# Mutating a minibinder against a bacterial plasmid stabilization system protein

The target is a bacterial plasmid stabilization system protein.

Target sequence: MRLEPNAHVAFRDIFFDFARHVAYSYIMKQISYTKAAIKALRRMPVNTATLIRSKIEVYAHDPGSQANNVKSLKGREGVRLRVGDWRVIMDDQGNVLAVLDIGPRGGIYD

Starting binder sequence: DPEDNAEFLDFLFNLLESYMRAEENGTPISAEVLDPEYIKTEEHRRAVRELLELARAAADGDPGARDLARALEELLRRAQ

Folding the sequences together gives this model.
């Protein structure tokens, strides 16, 4: 893996990109993020955003490992993944995991 | 073996989480995460060596990366 050197790149980002690349080489599942999900990630602290993205990767390749943090959405398709004080709304569409929205607990999807 | 690969990926992402928490809190990387049982194949071992090289490259500017590199060296020694 190679990163652009023109900006100082935190090792956390290097590590996440490495782990994601390994995951892709083992598992051909794609993860897509809506504009709402991306906007939410940009508004939170960088370590929090990296942790949330990391847990989404873990769910994508090993959903069973996250069973205690996942609930089906009531009255609609999709699942809710808990990451600390945050809730990740996703729709698992076989070869694609769609991350639809991310919000704090007590929000729309609680 | 798909289950071995899934467990190895869990290890990688759990190690990333432990690194980030150690960086923020000044605590050691979790000994629970540093378990050689997650490293079952030569491909897994090779991936850990690559991560070790990345951590070494960052060590001068990132004490957490330096600590991670030391932990990975020990982990590789144990993962025979």

Every structure and binding effect described here is computed rather than measured.

## 1. D10A

Q: Hypothetically, would D10A make this binder worse or better at binding the target?

A: Worse, by prediction. Binder D10, on helix 1, rests against target D62 despite their shared negative charge. Alanine removes that pairing but holds no lasting contact. Binder L9 also loses target H61, and binder F13 loses target S54 and E57, suggesting that the aspartate helps seat the helix.

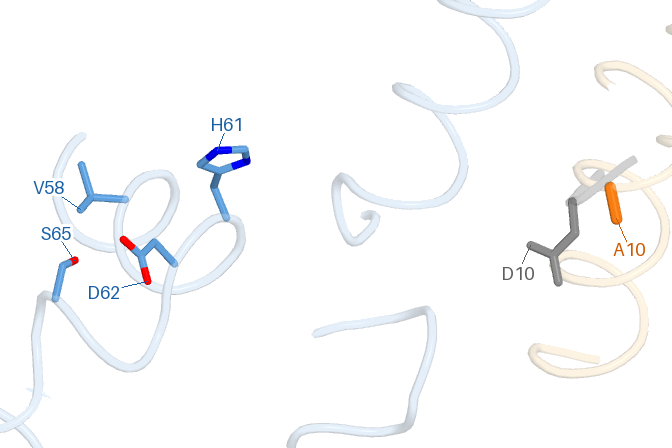
D10A near target V58, H61, D62 and S65, with the old side chain gray, the new one orange and target residues blue. These views use one predicted model apiece and draw its polar contacts as dashes; the text counts only contacts that most of the models share.

## 2. A47D

Q: What happens to binding if we go with A47D?

A: It is predicted to improve. On binder helix 2, A47 only grazes target F18, whereas aspartate meets target V22 and hydrogen-bonds to target Y26, whose hydroxyl suits a carboxylate. Binder D10 also gains a backbone hydrogen bond with target H61, and binder F13 reaches target A23. This mutant becomes the parent sequence.

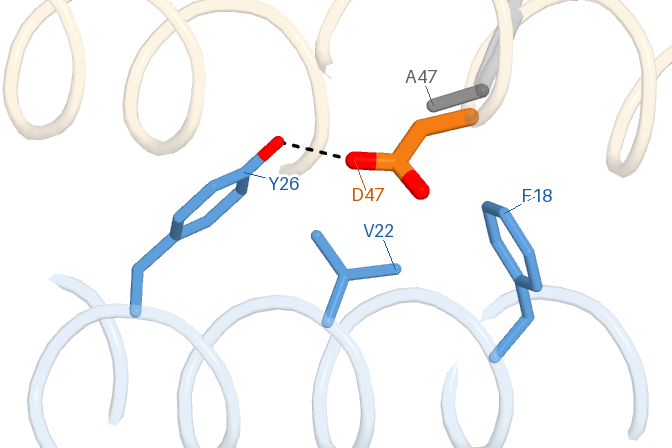
A47D beside target F18, V22 and Y26.

## 3. D10G/E74D

Q: Compared with the parent sequence, does D10G/E74D have improved binding?

A: No, predicted binding declines sharply. Glycine gives up binder D10's hydrogen bonds to target H61 and its contact with target D62. Binder position 74, on helix 3, has no stable partner either way. Glycine, which also tends to loosen helices, is the likelier cause, though the mutations are not separated.

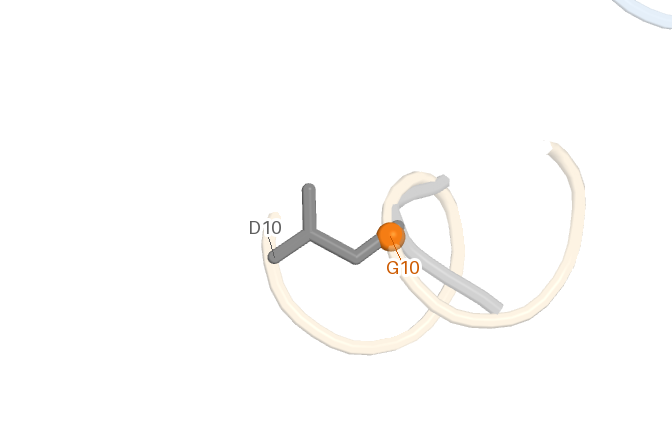
D10G, with the old binder overlaid on the new pose.

## 4. N5D

Q: Would N5D weaken or strengthen binding?

A: It greatly weakens predicted binding. Both side chains lie against target Y26, so that contact does not explain the result. Nearby, binder A6 leaves target D62, while target H61 loses its packing with binder L9 and its backbone hydrogen bond with binder D10. Extra charge may unsettle this already acidic stretch of helix 1.

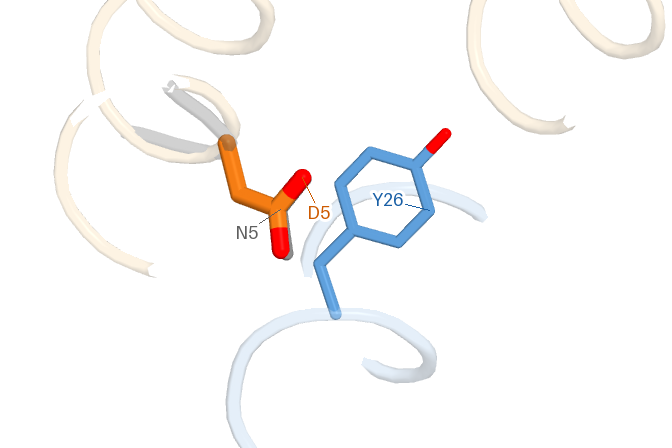
N5D beside target Y26, with the old binder overlaid on the new pose.

## 5. F13V/D62H

Q: What happens to binding with F13V/D62H?

A: It is expected to get much weaker. Binder F13 nestles among target F16, A19, A23, S54, E57, V58 and H61, and the smaller valine keeps hold of none of them. In a binder loop, the new H62 contacts target F11 more fully than aspartate does. Losing the aromatic ring probably outweighs that gain.

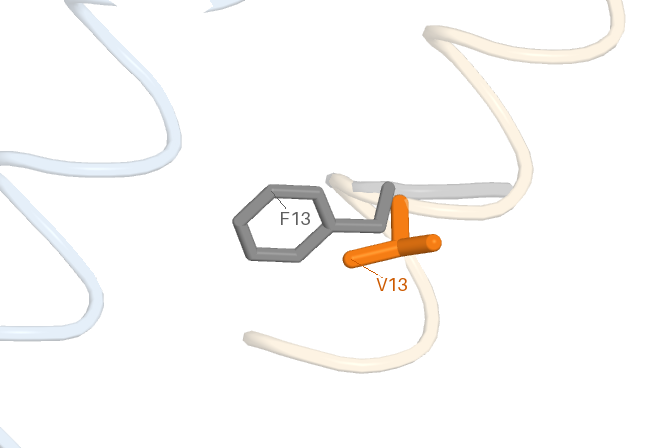
F13V, with the old binder overlaid on the new pose.

## 6. L12V/L54V

Q: Does the L12V/L54V mutant bind better than the parent sequence?

A: No, modelled binding falls steeply. Binder position 12 keeps target A19 but trades target V22 for F18. Binder position 54 keeps target I14 but trades target F18 for F11. Valine is shorter than leucine and less suited to helices, so either mutation could spoil the fit on this hydrophobic surface.

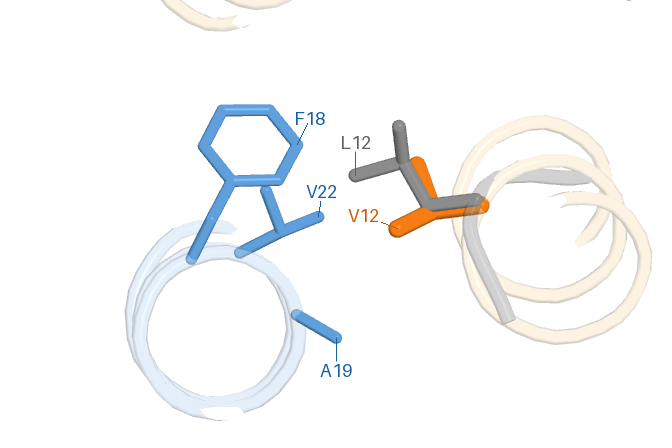
L12V near target F18, A19 and V22, with the old binder overlaid on the new pose.

## 7. D47H/L68I

Q: Hypothetically, would D47H/L68I make binding worse or better?

A: Worse, as computed. Binder H47 still touches target V22 but lacks the hydrogen bond to target Y26. On helix 3, binder I68 retains target F11 but loses target F15. Either loss could matter, and a hydrogen bond gained between binder E24 and target N47 does not rescue the mutant.

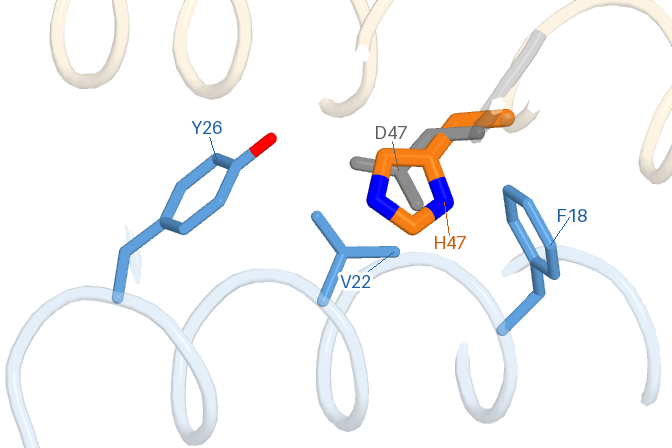
D47H beside target F18, V22 and Y26.

## 8. D10N

Q: What happens to binding if we choose D10N?

A: Predicted binding gets far weaker. Asparagine is nearly the shape of aspartate, yet the links to target H61 and D62 vanish, and binder F13 loses target F16. This suggests that the site depends on the carboxylate itself, and that matching its size is not enough.

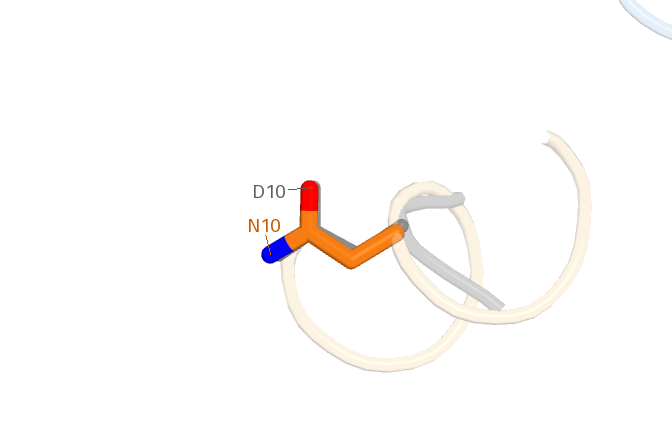
D10N, with the old binder overlaid on the new pose.

## 9. F13W/L15V

Q: Relative to the parent sequence, does F13W/L15V improve binding?

A: No, computed binding declines. Binder W13 keeps most of phenylalanine's neighbours and adds target R20, but loses target A23 and H61. Binder V15 touches target F15 as leucine does. Binder D10 loses its hydrogen bonds to target H61, perhaps displaced by the larger ring, although valine may share the blame.

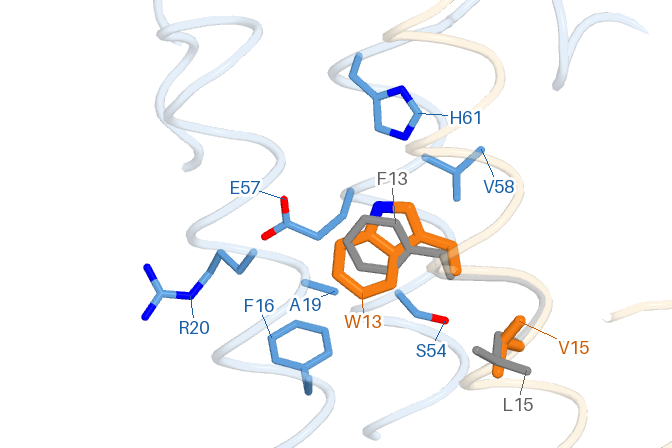
F13W/L15V with target F16, A19, R20, S54, E57, V58 and H61.

## 10. M20I/E43R

Q: Would M20I/E43R leave the binder worse or better at binding?

A: Better, by prediction. Binder I20 keeps methionine's contacts with target R12, T50 and L51 and adds target N47, which also gains a hydrogen bond from binder E24. Where binder E43 only brushes target Y26, the long arginine lies against it and hydrogen-bonds to the side chain and backbone of target S25. Either mutation may supply the benefit, and both join A47D in the parent sequence.

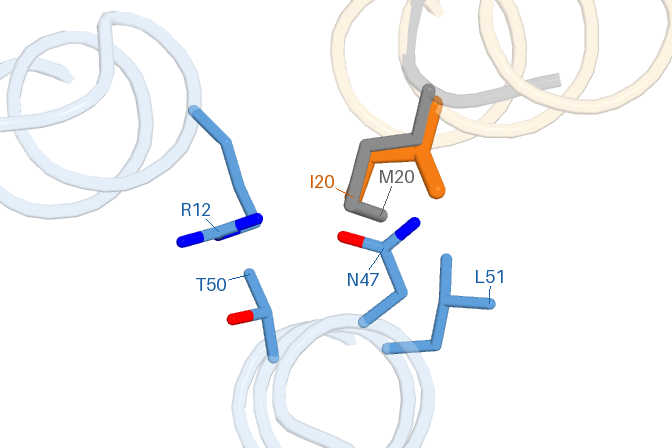
M20I among target R12, N47, T50 and L51.

## 11. E50L/L51V

Q: What does E50L/L51V do to binding?

A: Modelled binding gets weaker. On binder helix 2, position 50 still meets target F18, and position 51 still meets target F15 and F18. Binder Y19 does lose target F15, which may reflect looser packing around that ring, but the contacts otherwise explain little.

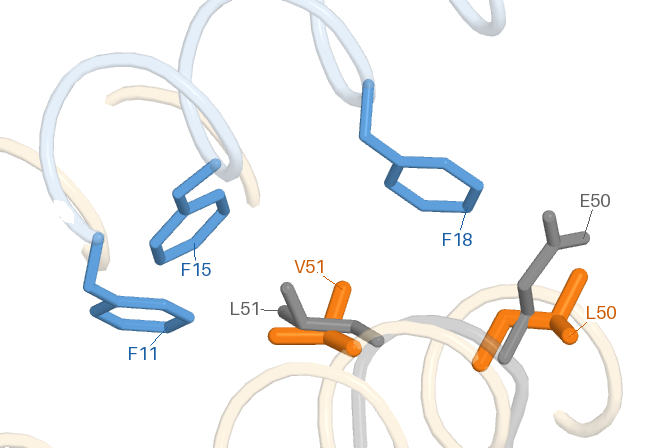
E50L/L51V beside target F11, F15 and F18.

## 12. D10L

Q: Compared with the parent sequence, does the D10L version bind better?

A: No, predicted binding drops greatly. Leucine avoids the like charge of target D62, but its side chain cannot hydrogen-bond to target H61, and it finds no lasting partner. Binder F13 also loses target F16 and S54, again suggesting that binder D10 positions its neighbours.

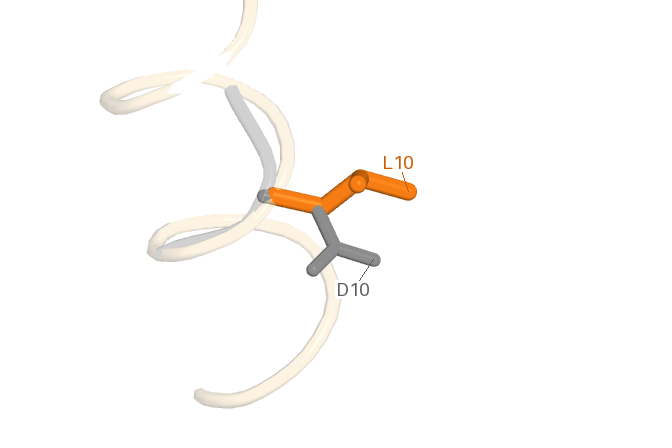
D10L, with the old binder overlaid on the new pose.

## 13. E24G

Q: Hypothetically, is binding worse or better with E24G?

A: Far worse, as modelled. Near the end of helix 1, binder E24 rests on target N47 and hydrogen-bonds to it. Glycine scarcely reaches that residue, and no other contact changes. The missing polar link is a likely cause, possibly compounded by a more flexible helix end.

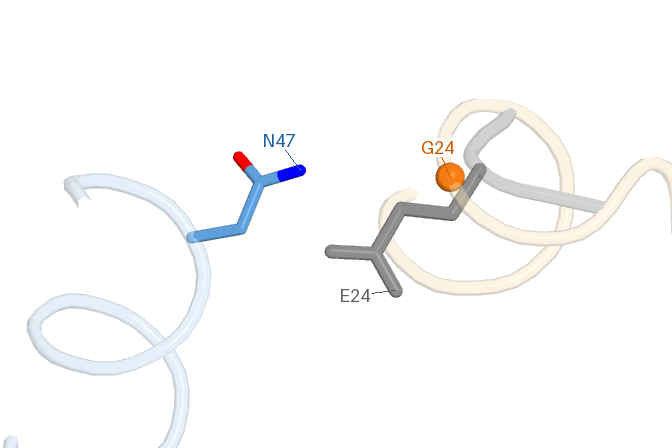
E24G beside target N47.

## 14. R21Y

Q: What happens to binding if we go with R21Y?

A: It is predicted to weaken greatly. Binder R21 only skims target L51 and tyrosine makes no stable contact, so direct packing hardly explains the drop. The effect may be indirect, since target H61 loses its packing with binder L9 and its hydrogen bonds with binder D10.

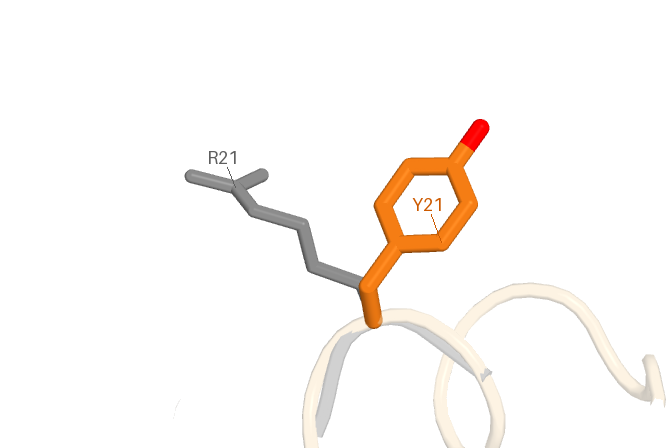
R21Y, with the old binder overlaid on the new pose.

## 15. L15R/A65M

Q: Does L15R/A65M improve on the parent sequence?

A: No, expected binding declines severely. In the parent sequence, binder L15 sits against target F15 and binder A65 against target F11. The mutant cannot be placed reliably on the target, so its contacts are unknown. Burying a charge beside one ring or crowding the other with methionine could each be responsible.

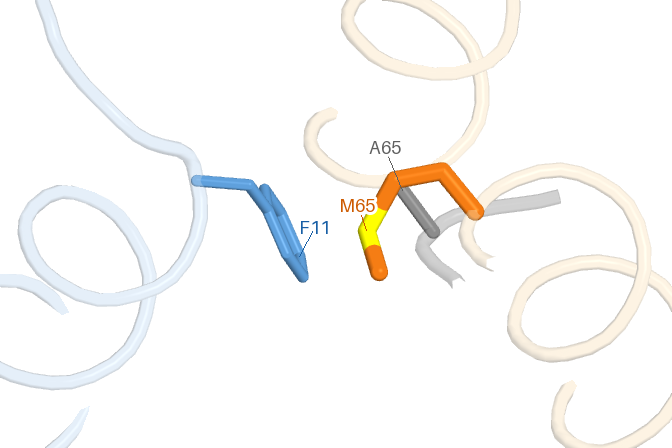
A65M near target F11, with the mutant overlaid on the earlier design's pose.

## 16. L9G/R43K

Q: Would L9G/R43K make binding worse or better?

A: Much worse, by prediction, and the mutant's position is too uncertain to assign contacts. Glycine removes the binder side chain that touches target V22, A23, Y26 and H61. Lysine keeps arginine's charge but may not reproduce its hydrogen bonds to target S25. The two effects cannot be separated.

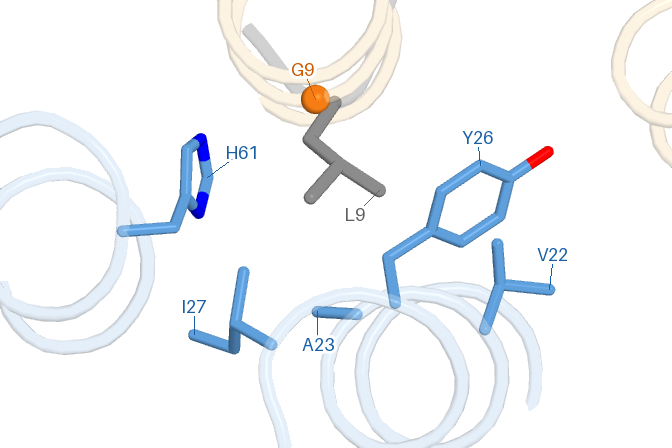
L9G near target V22, A23, Y26, I27 and H61, with the mutant overlaid on the earlier design's pose.

## 17. D10H

Q: How does binding respond to D10H?

A: Computed binding gets far weaker. Histidine can form hydrogen bonds, yet it keeps none of aspartate's links to target H61 and D62, and binder F13 loses target F16 and S54. As with asparagine, polarity alone appears insufficient.

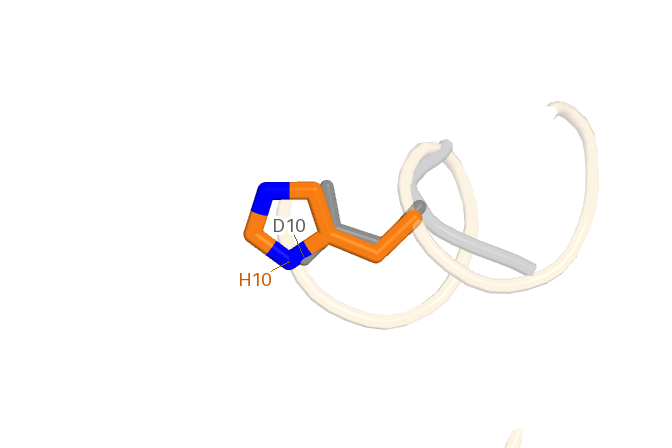
D10H, with the old binder overlaid on the new pose.

## 18. I20F

Q: Compared with the parent sequence, does I20F have improved binding?

A: No, predicted binding declines sharply. Binder I20 touches target R12, N47, T50 and L51, and phenylalanine retains only R12. Binder D10 also loses its hydrogen bonds to target H61. The rigid ring probably fits poorly in a space that accepts methionine or isoleucine.

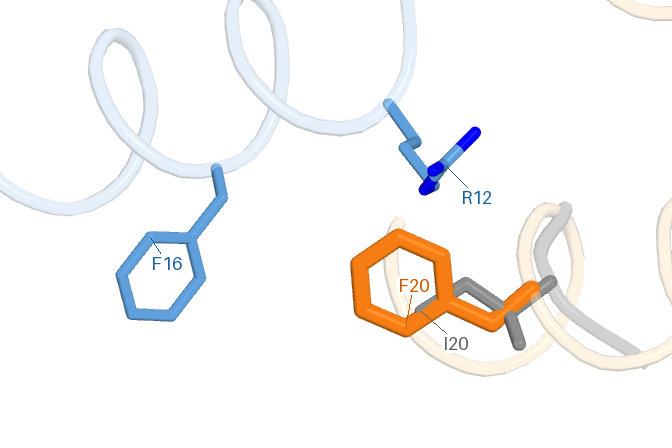
I20F near target R12 and F16, with the old binder overlaid on the new pose.

## What this target wants from a binder

The best design carries M20I/E43R/A47D and is predicted to bind far better than the starting sequence.

Final sequence: DPEDNAEFLDFLFNLLESYIRAEENGTPISAEVLDPEYIKTERHRRDVRELLELARAAADGDPGARDLARALEELLRRAQ

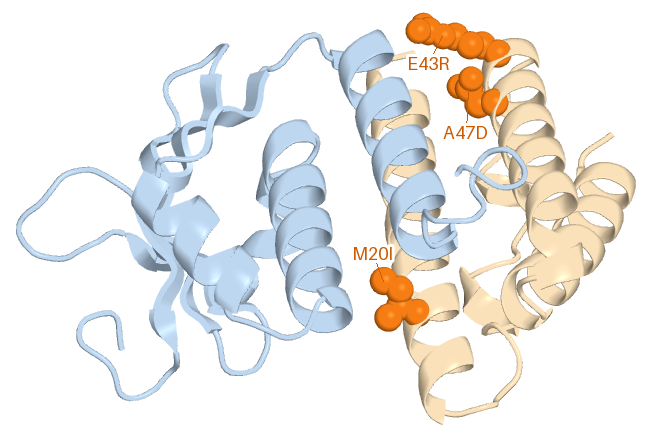
The final complex, with the target pale blue, the binder pale orange and side chains that differ from the start as orange spheres.

The predictions favor a hydrophobic centre. On binder helix 1, L9 and F13 bridge the target helix bearing A23 and the one bearing H61, and an aliphatic side chain suits position 20. Binder L12, L15, L16, Y19, L51, L54 and L68 cover the stripe of target F11, I14, F15, F16, F18 and V22, while the small binder residues A55, A58 and A65 surround target F11.

Around that centre, they favor specific polar partners: binder D10 with target H61, binder E24 with target N47, and binder D47 with target Y26. Binder R43 with target S25 also looks useful, though its gain comes together with M20I. The salt bridge from binder E17 to target K55 is present but untested.

The predictions argue against replacing binder D10, despite its acidic neighbour on the target, and against binder N5D, I20F, R21Y and E24G. Shrinking the central hydrophobic residues, enlarging binder F13 and putting a charge at binder position 15 also look unfavorable, though that evidence comes from paired mutations. Finally, a new contact is no guarantee of progress: a salt bridge from binder E23 to target R12 appears repeatedly, always in mutants that lose other contacts and have weaker predicted binding.